Ranking antibody variants against a bacterial heavy metal-associated domain protein

The target is a bacterial heavy metal-associated domain protein: MMEKVLEIEGMTCAHCVARVKSALEGVAGVTSAEVDLESGTAKLHLQAAVTDDVLEGAVEDAGYEIV

The starting antibody Fv, with its heavy chain (HC) and light chain (LC) each numbered sequentially, is: VH: QVQLVQSGAEVKKPGASVKVSCKASGYTSTGPAMNWVRQAPGQGLEWMGWIYPKSGITNYAQKVQGRVTMTADTSTSTAYMDLRSLRSDDTAVYYCARRLPEEGIYGMAVWGQGTTVTVSS VL: DIVMTQTPLSLSVTPGQPASISCKSSQSVTRSRGVALLYWYLQKPGQPPQLLIYKGSNRFSGVPDRFSGSGSGTDFTLKISRVEAEDVGIYYCMQTKGFTRTFGQGTKVEIK

Predicted starting complex, target first:
Amino acid sequence: MMEKVLEIEGMTCAHCVARVKSALEGVAGVTSAEVDLESGTAKLHLQAAVTDDVLEGAVEDAGYEIV
Amino acid sequence: QVQLVQSGAEVKKPGASVKVSCKASGYTSTGPAMNWVRQAPGQGLEWMGWIYPKSGITNYAQKVQGRVTMTADTSTSTAYMDLRSLRSDDTAVYYCARRLPEEGIYGMAVWGQGTTVTVSS
Amino acid sequence: DIVMTQTPLSLSVTPGQPASISCKSSQSVTRSRGVALLYWYLQKPGQPPQLLIYKGSNRFSGVPDRFSGSGSGTDFTLKISRVEAEDVGIYYCMQTKGFTRTFGQGTKVEIK
């Protein structure tokens, strides 16, 4: 239902995309994450509100940063 | 309440392999990466790698690259660490650890009880 | 890999006195938004490690306020304002900025 777009610093390859996708889809309330290497963005489909702090933690745990 | 419960102690000979299990309980989330960390007797903590259980994506420490395989079974909420070609310096307590699933915190907040693996001839 | 160096490696402290542990990283563990990806753990004898401090300075749930973390970039400090008998163990810093996780060597804290 809800959508959110994140800008992700540090993604340089297909492996980076897979890691960020896995991290974001592991967050409760995130149904799916569409990660685009060329634009450096992740589009989230949400079934519940998710705080920025939780999303930042997930992306940081994978080794990347939300800008 | 999240708990990580690991399989029991193992005694192995050099050249063998060991597979340690780590079952998550108290919730069924498979999202956060499961980390594996070991500690040789009298030594510090050494990170071995992580796995995202749902996707199977892994990242291994260079020292164990080529000898370790981490897997997960999401239907049983269980992660596994398989270490091959064991040497005496692989003798250690092996821990699984992960961050809390719905908090934007925080390294390795939840740790298993540890599994002692002894490698001796 | 980011190398984490702790000093001192051992402390012997009179109960009620302060203790201070340094952790230095080989490169910055602070992200561009100022968030330090630096964590402190205590491993009490015979136990798994337990989280004390996350993101450089935040106390984890249930951690007494005599524990405080500070620092940024490459230099971090854990302070215990008044050491108690239950604080005995080995303290580790750990970073998550890189693709790998690395721990300091540990600092053993004992009561004398």

Every structure and binding outcome here comes from computation, and none has been measured.

The first candidate swaps HC Tyr52 to His, HC Tyr106 to His and LC Arg33 to Tyr, and is predicted to bind more loosely than the start. Originally, HC Tyr52 rests against target Ser22 and Ala23, and HC Tyr106 hydrogen-bonds to target Asp53. LC Arg33 forms a salt bridge with target Glu56 and hydrogen bonds with Glu65 and Ile66. The variant has no reliable pose, so its contacts are unknown. The start remains the working design.

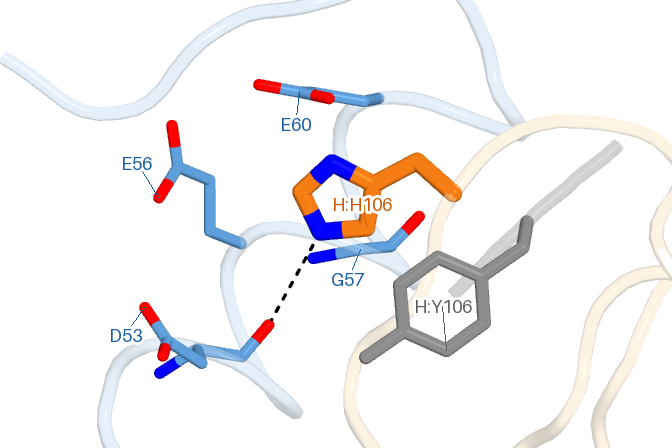
HC Tyr106 to His, with the old side chain in gray, the new one in orange and target Asp53, Glu56, Gly57 and Glu60 in blue. Only one of the repeated predictions is pictured each time, with dashes for its possible hydrogen bonds; the discussion ignores those that don't recur across predictions.

Once HC Tyr52 to Thr, LC Ser32 to Asn and LC Leu37 to Val are introduced, the predicted interaction weakens. In the working design, LC Ser32 hydrogen-bonds to target Glu65 and LC Leu37 lies against target Glu60. Threonine and valine are smaller than the residues they replace and may fall short of the target, but the variant cannot be placed well enough to tell.

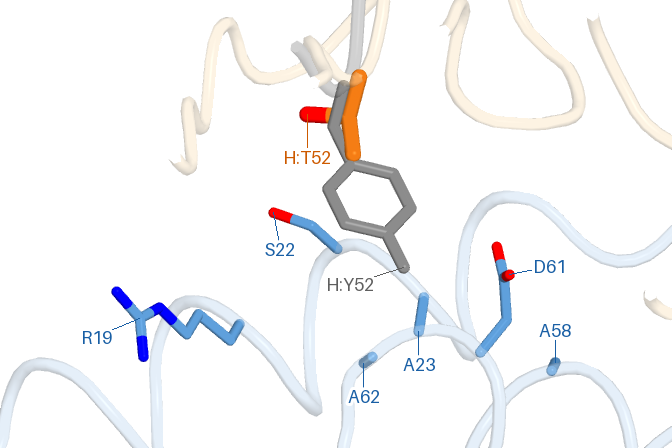
HC Tyr52 to Thr, overlaid on the earlier pose near target Arg19, Ser22 and Ala23.

LC Arg101 to Thr, made alone, is predicted to reduce affinity. This CDR-L3 arginine holds target Asp61 through both a salt bridge and a hydrogen bond to its backbone. Threonine has neither the charge nor the reach, which probably explains the loss, although the new pose is uncertain.

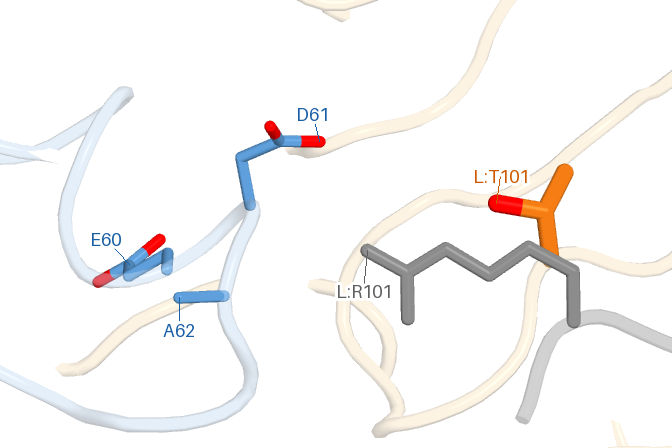
LC Arg101 to Thr beside target Glu60, Asp61 and Ala62.

With HC Ser29 to Asn, HC Tyr52 to Gly and HC Tyr106 to Asn, the computed interface is worse than that of the working design. HC Ser29 only grazes target Gly26, whereas the tyrosines engage the target's helices. Removing both rings is a plausible cause, but no dependable pose emerges and the swaps cannot be separated.

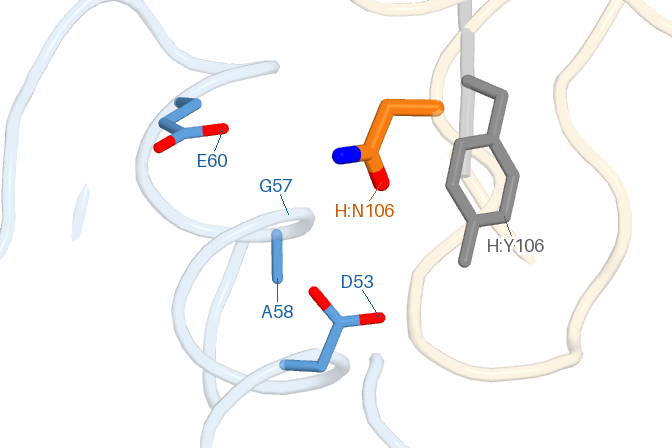
HC Tyr106 to Asn, overlaid on the earlier pose near target Asp53, Gly57, Ala58 and Glu60.

Combining HC Tyr52 to His, HC Tyr106 to Lys and LC Leu37 to Glu produces looser predicted binding. The same tyrosines are replaced, and a carboxylate appears where leucine met target Glu60. Repulsion between like charges may contribute, though the variant's contacts are unresolved.

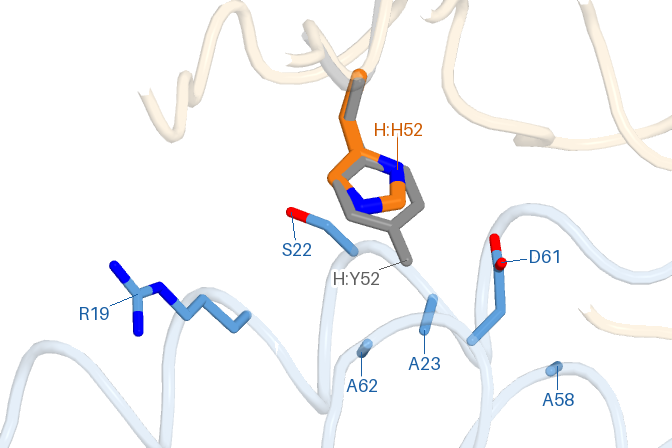
HC Tyr52 to His, overlaid on the earlier pose near target Arg19, Ser22 and Ala23.

When HC Ile57 to Leu, LC Val35 to Asn and LC Phe99 to Gly go in together, the modelled interaction strengthens greatly. HC Ile57 only skims target Ala18, Arg19 and Ser22, while leucine, branching farther from the backbone, settles against Ala18 and Arg19. LC Val35 brushes target Glu60, and the asparagine finds no lasting partner. LC Gly99 gives up the phenylalanine's packing on target Tyr64 and just grazes Ala62 and Gly63. LC Arg33 also loses its salt bridge to target Glu56. Better leucine packing or relief from a bulky ring could outweigh these losses, but no swap is isolated. This candidate becomes the working design.

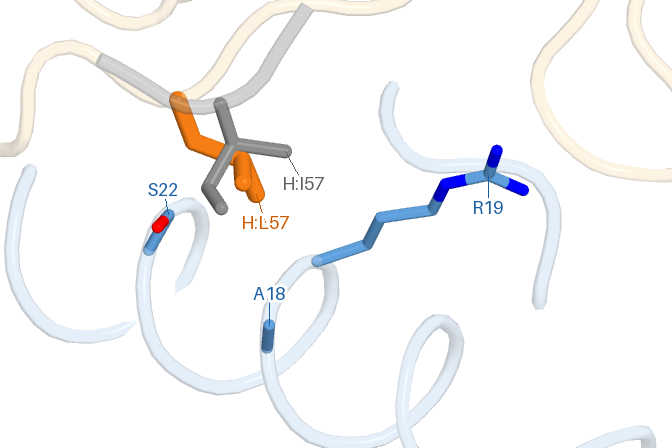
HC Ile57 to Leu beside target Ala18, Arg19 and Ser22.

The set of HC Ser55 to Met, LC Arg33 to Asn and LC Tyr39 to Gly is predicted to reduce affinity sharply. Each original residue makes a hydrogen bond to the target: HC Ser55 to Ser22, LC Arg33 to the Ile66 backbone and LC Tyr39 to Glu60. With no trustworthy pose for the variant, losing those bonds is only a likely explanation.

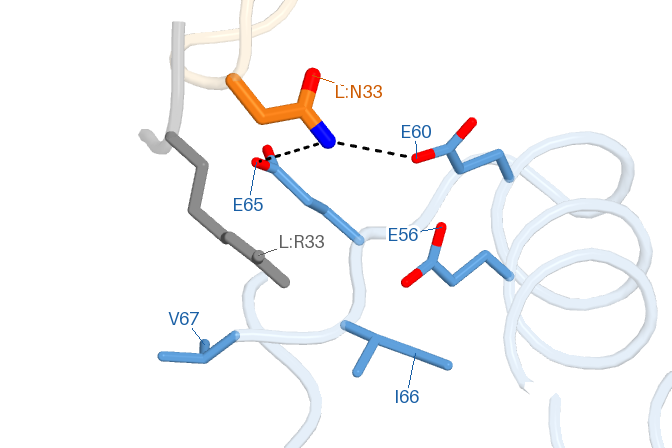
LC Arg33 to Asn among target Glu56, Glu60, Glu65, Ile66 and Val67.

For HC Tyr52 to Lys, HC Ile105 to Arg and LC Arg33 to Tyr, the predicted interface is far worse than the working design's. HC Ile105 sits lightly by target Asp53, Gly57 and Glu60, where a positive charge might seem welcome. Any such benefit may be outweighed by losing the HC Tyr52 ring or the hold of LC Arg33 on target Ile66 and Val67. The new arrangement is too uncertain to decide.

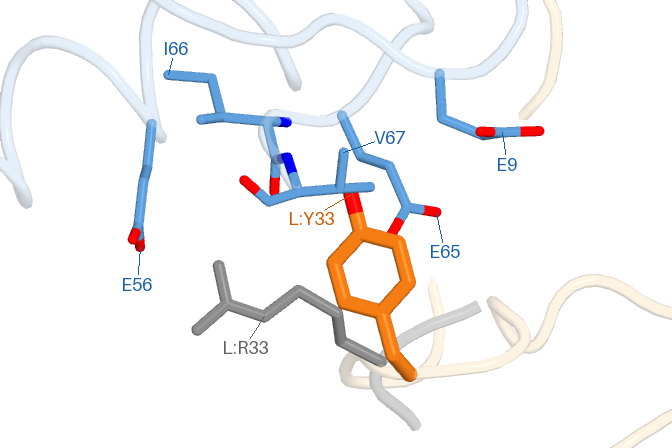
LC Arg33 to Tyr, overlaid on the earlier pose near target Glu56, Glu65, Ile66 and Val67.

HC Ile105 to Leu alone produces about the same predicted binding. Isoleucine makes only glancing contact, and leucine likewise just brushes target Glu60, so this position seems indifferent to the change in branching. LC Lys55 gains a salt bridge to target Glu60 without a clear overall benefit. The swap is not kept.

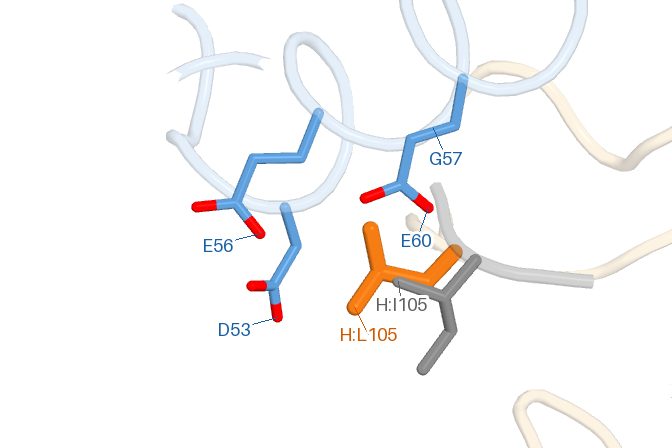
HC Ile105 to Leu beside target Asp53, Glu56, Gly57 and Glu60.

Once HC Ala33 to Gly and HC Ser55 to Met are introduced, the computed interaction weakens greatly. HC Ala33 hardly reaches target Asp61, while HC Ser55 hydrogen-bonds to target Ser22. Methionine is bulkier and lacks the hydroxyl, and glycine may loosen CDR-H1. Either could matter, and there is no reliable pose to distinguish them.

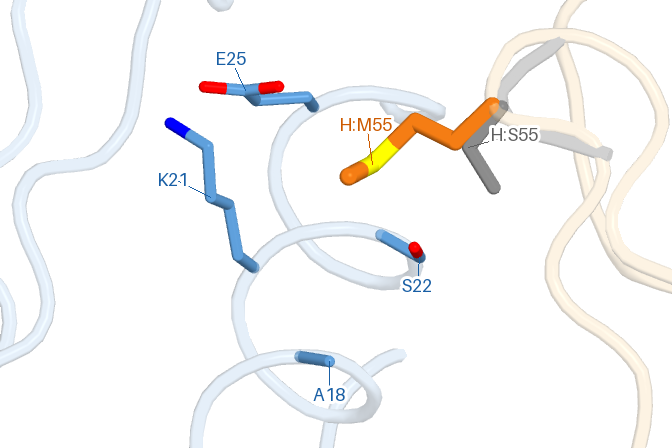
HC Ser55 to Met, overlaid on the earlier pose near target Ala18, Lys21, Ser22 and Glu25.

LC Arg33 to Tyr with LC Gly99 to Gln is predicted to lower affinity by a wide margin. The tyrosine lies against target Glu65 and Val67 but lacks the arginine's hydrogen bond to the Ile66 backbone. The glutamine adds hydrogen bonds to target Arg19 and Tyr64, where glycine made little contact with anything. These contacts do not explain so large a drop, though losing a positive charge beside an acidic surface may play a part.

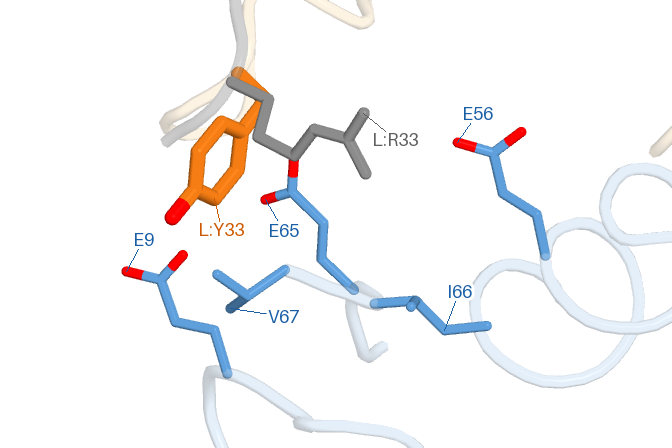
LC Arg33 to Tyr among target Glu9, Glu56, Glu65, Ile66 and Val67.

With HC Gly104 to Ala and LC Arg31 to Thr, the modelled interface is better than that of the working design. HC Gly104 makes a backbone hydrogen bond with target Gly57, whereas alanine nestles against Val54, Gly57 and Ala58, a helical patch that plausibly suits a methyl group. LC Thr31 touches target Glu65 as the arginine did. The pose shifts: HC Ile105 meets target Asp53, LC Asn35 hydrogen-bonds to target Glu60, and LC Arg33 leaves target Val67 to regain its salt bridge with Glu56. The credit cannot be divided, and both swaps are carried forward.

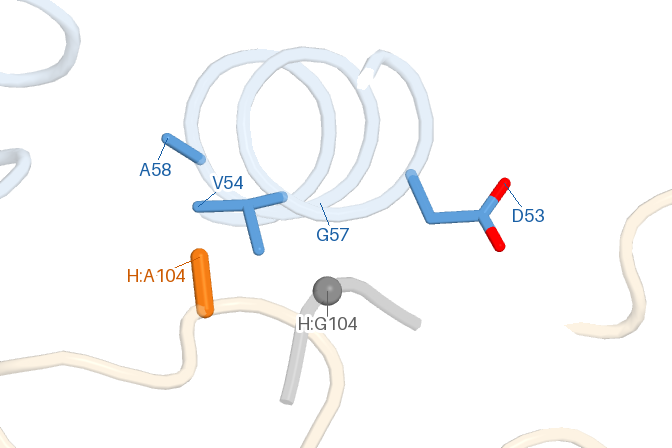
HC Gly104 to Ala beside target Asp53, Val54, Gly57 and Ala58.

The next candidate, HC Ala104 to Gly, LC Thr31 to Ser and LC Gly98 to Arg, gives much looser predicted binding. The first two swaps each trim a methyl group from a residue that lies against the target. The third puts a long, charged side chain where glycine skims target Gly63. Lost packing and crowding are both possible, but the variant's pose is unresolved.

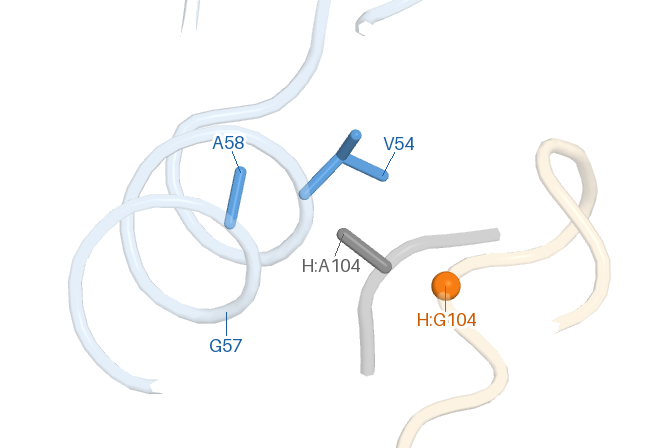
HC Ala104 to Gly, overlaid on the earlier pose near target Val54, Gly57 and Ala58.

When LC Arg33 to Glu and LC Arg101 to Leu are introduced, the predicted interaction becomes far weaker. LC Glu33 loses the salt bridge to target Glu56 and keeps only marginal contact. LC Leu101 loses the hydrogen bond to the target Asp61 backbone and finds no steady replacement. The packing of HC Ala104 disappears too. Removing two positive charges and adding a negative one probably suits this acidic face poorly.

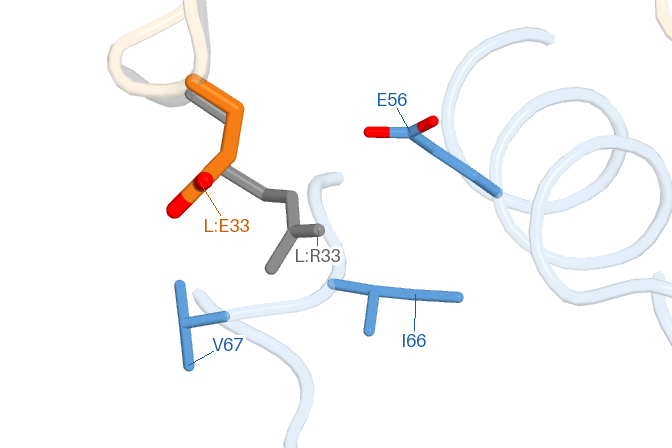
LC Arg33 to Glu beside target Glu56, Ile66 and Val67.

HC Arg99 to Gly, on its own, is predicted to enhance affinity greatly. The arginine's salt bridge with target Asp61 goes, and glycine makes no stable contact, but other residues rearrange. HC Tyr106 hydrogen-bonds to the target Val54 backbone and HC Leu57 reaches target Ser22. HC Ala104 trades target Gly57 and Ala58 for Asp53, which HC Ile105 releases. Removing the long side chain may let CDR-H3 settle more favorably on the helix, repaying the lost salt bridge. The swap joins the working design.

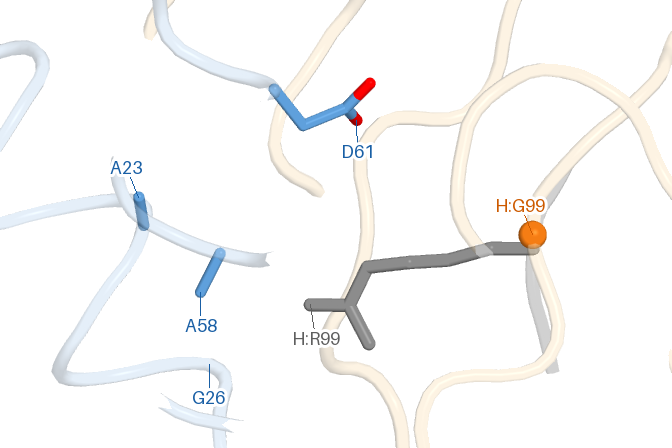
HC Arg99 to Gly near target Ala23, Gly26, Ala58 and Asp61.

For HC Tyr106 to Leu, the computed interface is far worse than the working design's. Tyrosine hydrogen-bonds to the target Val54 backbone and spreads across Gly57, Ala58 and Asp61, while leucine retains only Gly57. The pose shifts, taking HC Trp50 and Tyr52 from target Arg19 and Ser22 toward Asp61, and HC Ser55 loses its hydrogen bond. The ring and hydroxyl appear to help position the whole heavy chain, and the tyrosine stays.

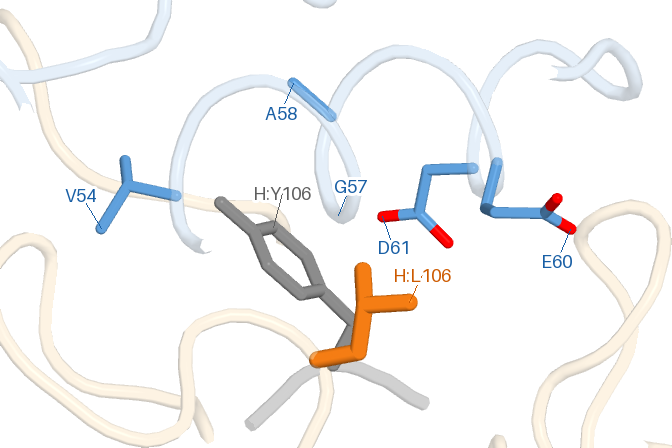
HC Tyr106 to Leu beside target Val54, Gly57, Ala58, Glu60 and Asp61.

The best design overall differs from the start by HC Leu57, Gly99 and Ala104 and LC Thr31, Asn35 and Gly99. Its interface is modelled with confidence, and its predicted binding is far better than that of the start.

Its sequence is: VH: QVQLVQSGAEVKKPGASVKVSCKASGYTSTGPAMNWVRQAPGQGLEWMGWIYPKSGLTNYAQKVQGRVTMTADTSTSTAYMDLRSLRSDDTAVYYCARGLPEEAIYGMAVWGQGTTVTVSS VL: DIVMTQTPLSLSVTPGQPASISCKSSQSVTTSRGNALLYWYLQKPGQPPQLLIYKGSNRFSGVPDRFSGSGSGTDFTLKISRVEAEDVGIYYCMQTKGGTRTFGQGTKVEIK

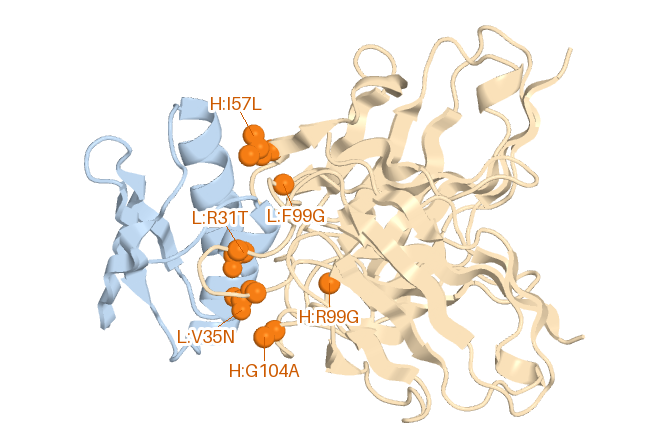
The whole final complex, with the target in pale blue, the binder in pale orange and the side chains that differ from the start as orange spheres.

Against the target's acidic face, the predictions favor positive charges and hydrogen-bond donors from the light chain. LC Arg101 pairs with target Asp61, LC Arg33 with Glu56 and LC Lys55 with Glu60, supported by polar LC Asn35 at Glu56 and Glu60 and LC Ser32 at Glu65. Of these, only LC Arg101 is tested by a swap made alone.

On the target helix from Asp53 to Asp61, they favor tyrosine at HC 106, a small side chain such as alanine at HC 104, and glycine over arginine at HC 99. HC 105 accepts isoleucine or leucine. On the helix bearing target Ala18, Arg19 and Ser22, the favored design offers aromatic HC Trp50 and Tyr52, aliphatic HC Leu57 and the small hydroxyl of HC Ser55. Support for these residues, as for HC Ala104, comes only from contacts and combined swaps.

The predictions argue against giving up the contacting tyrosines, replacing LC Arg33 or Arg101, placing acids opposite the target's glutamates, or adding bulk at HC 55, LC 98 or LC 99, although most of these changes come in groups. They favor a salt bridge where the surrounding loop can still fit closely against the target.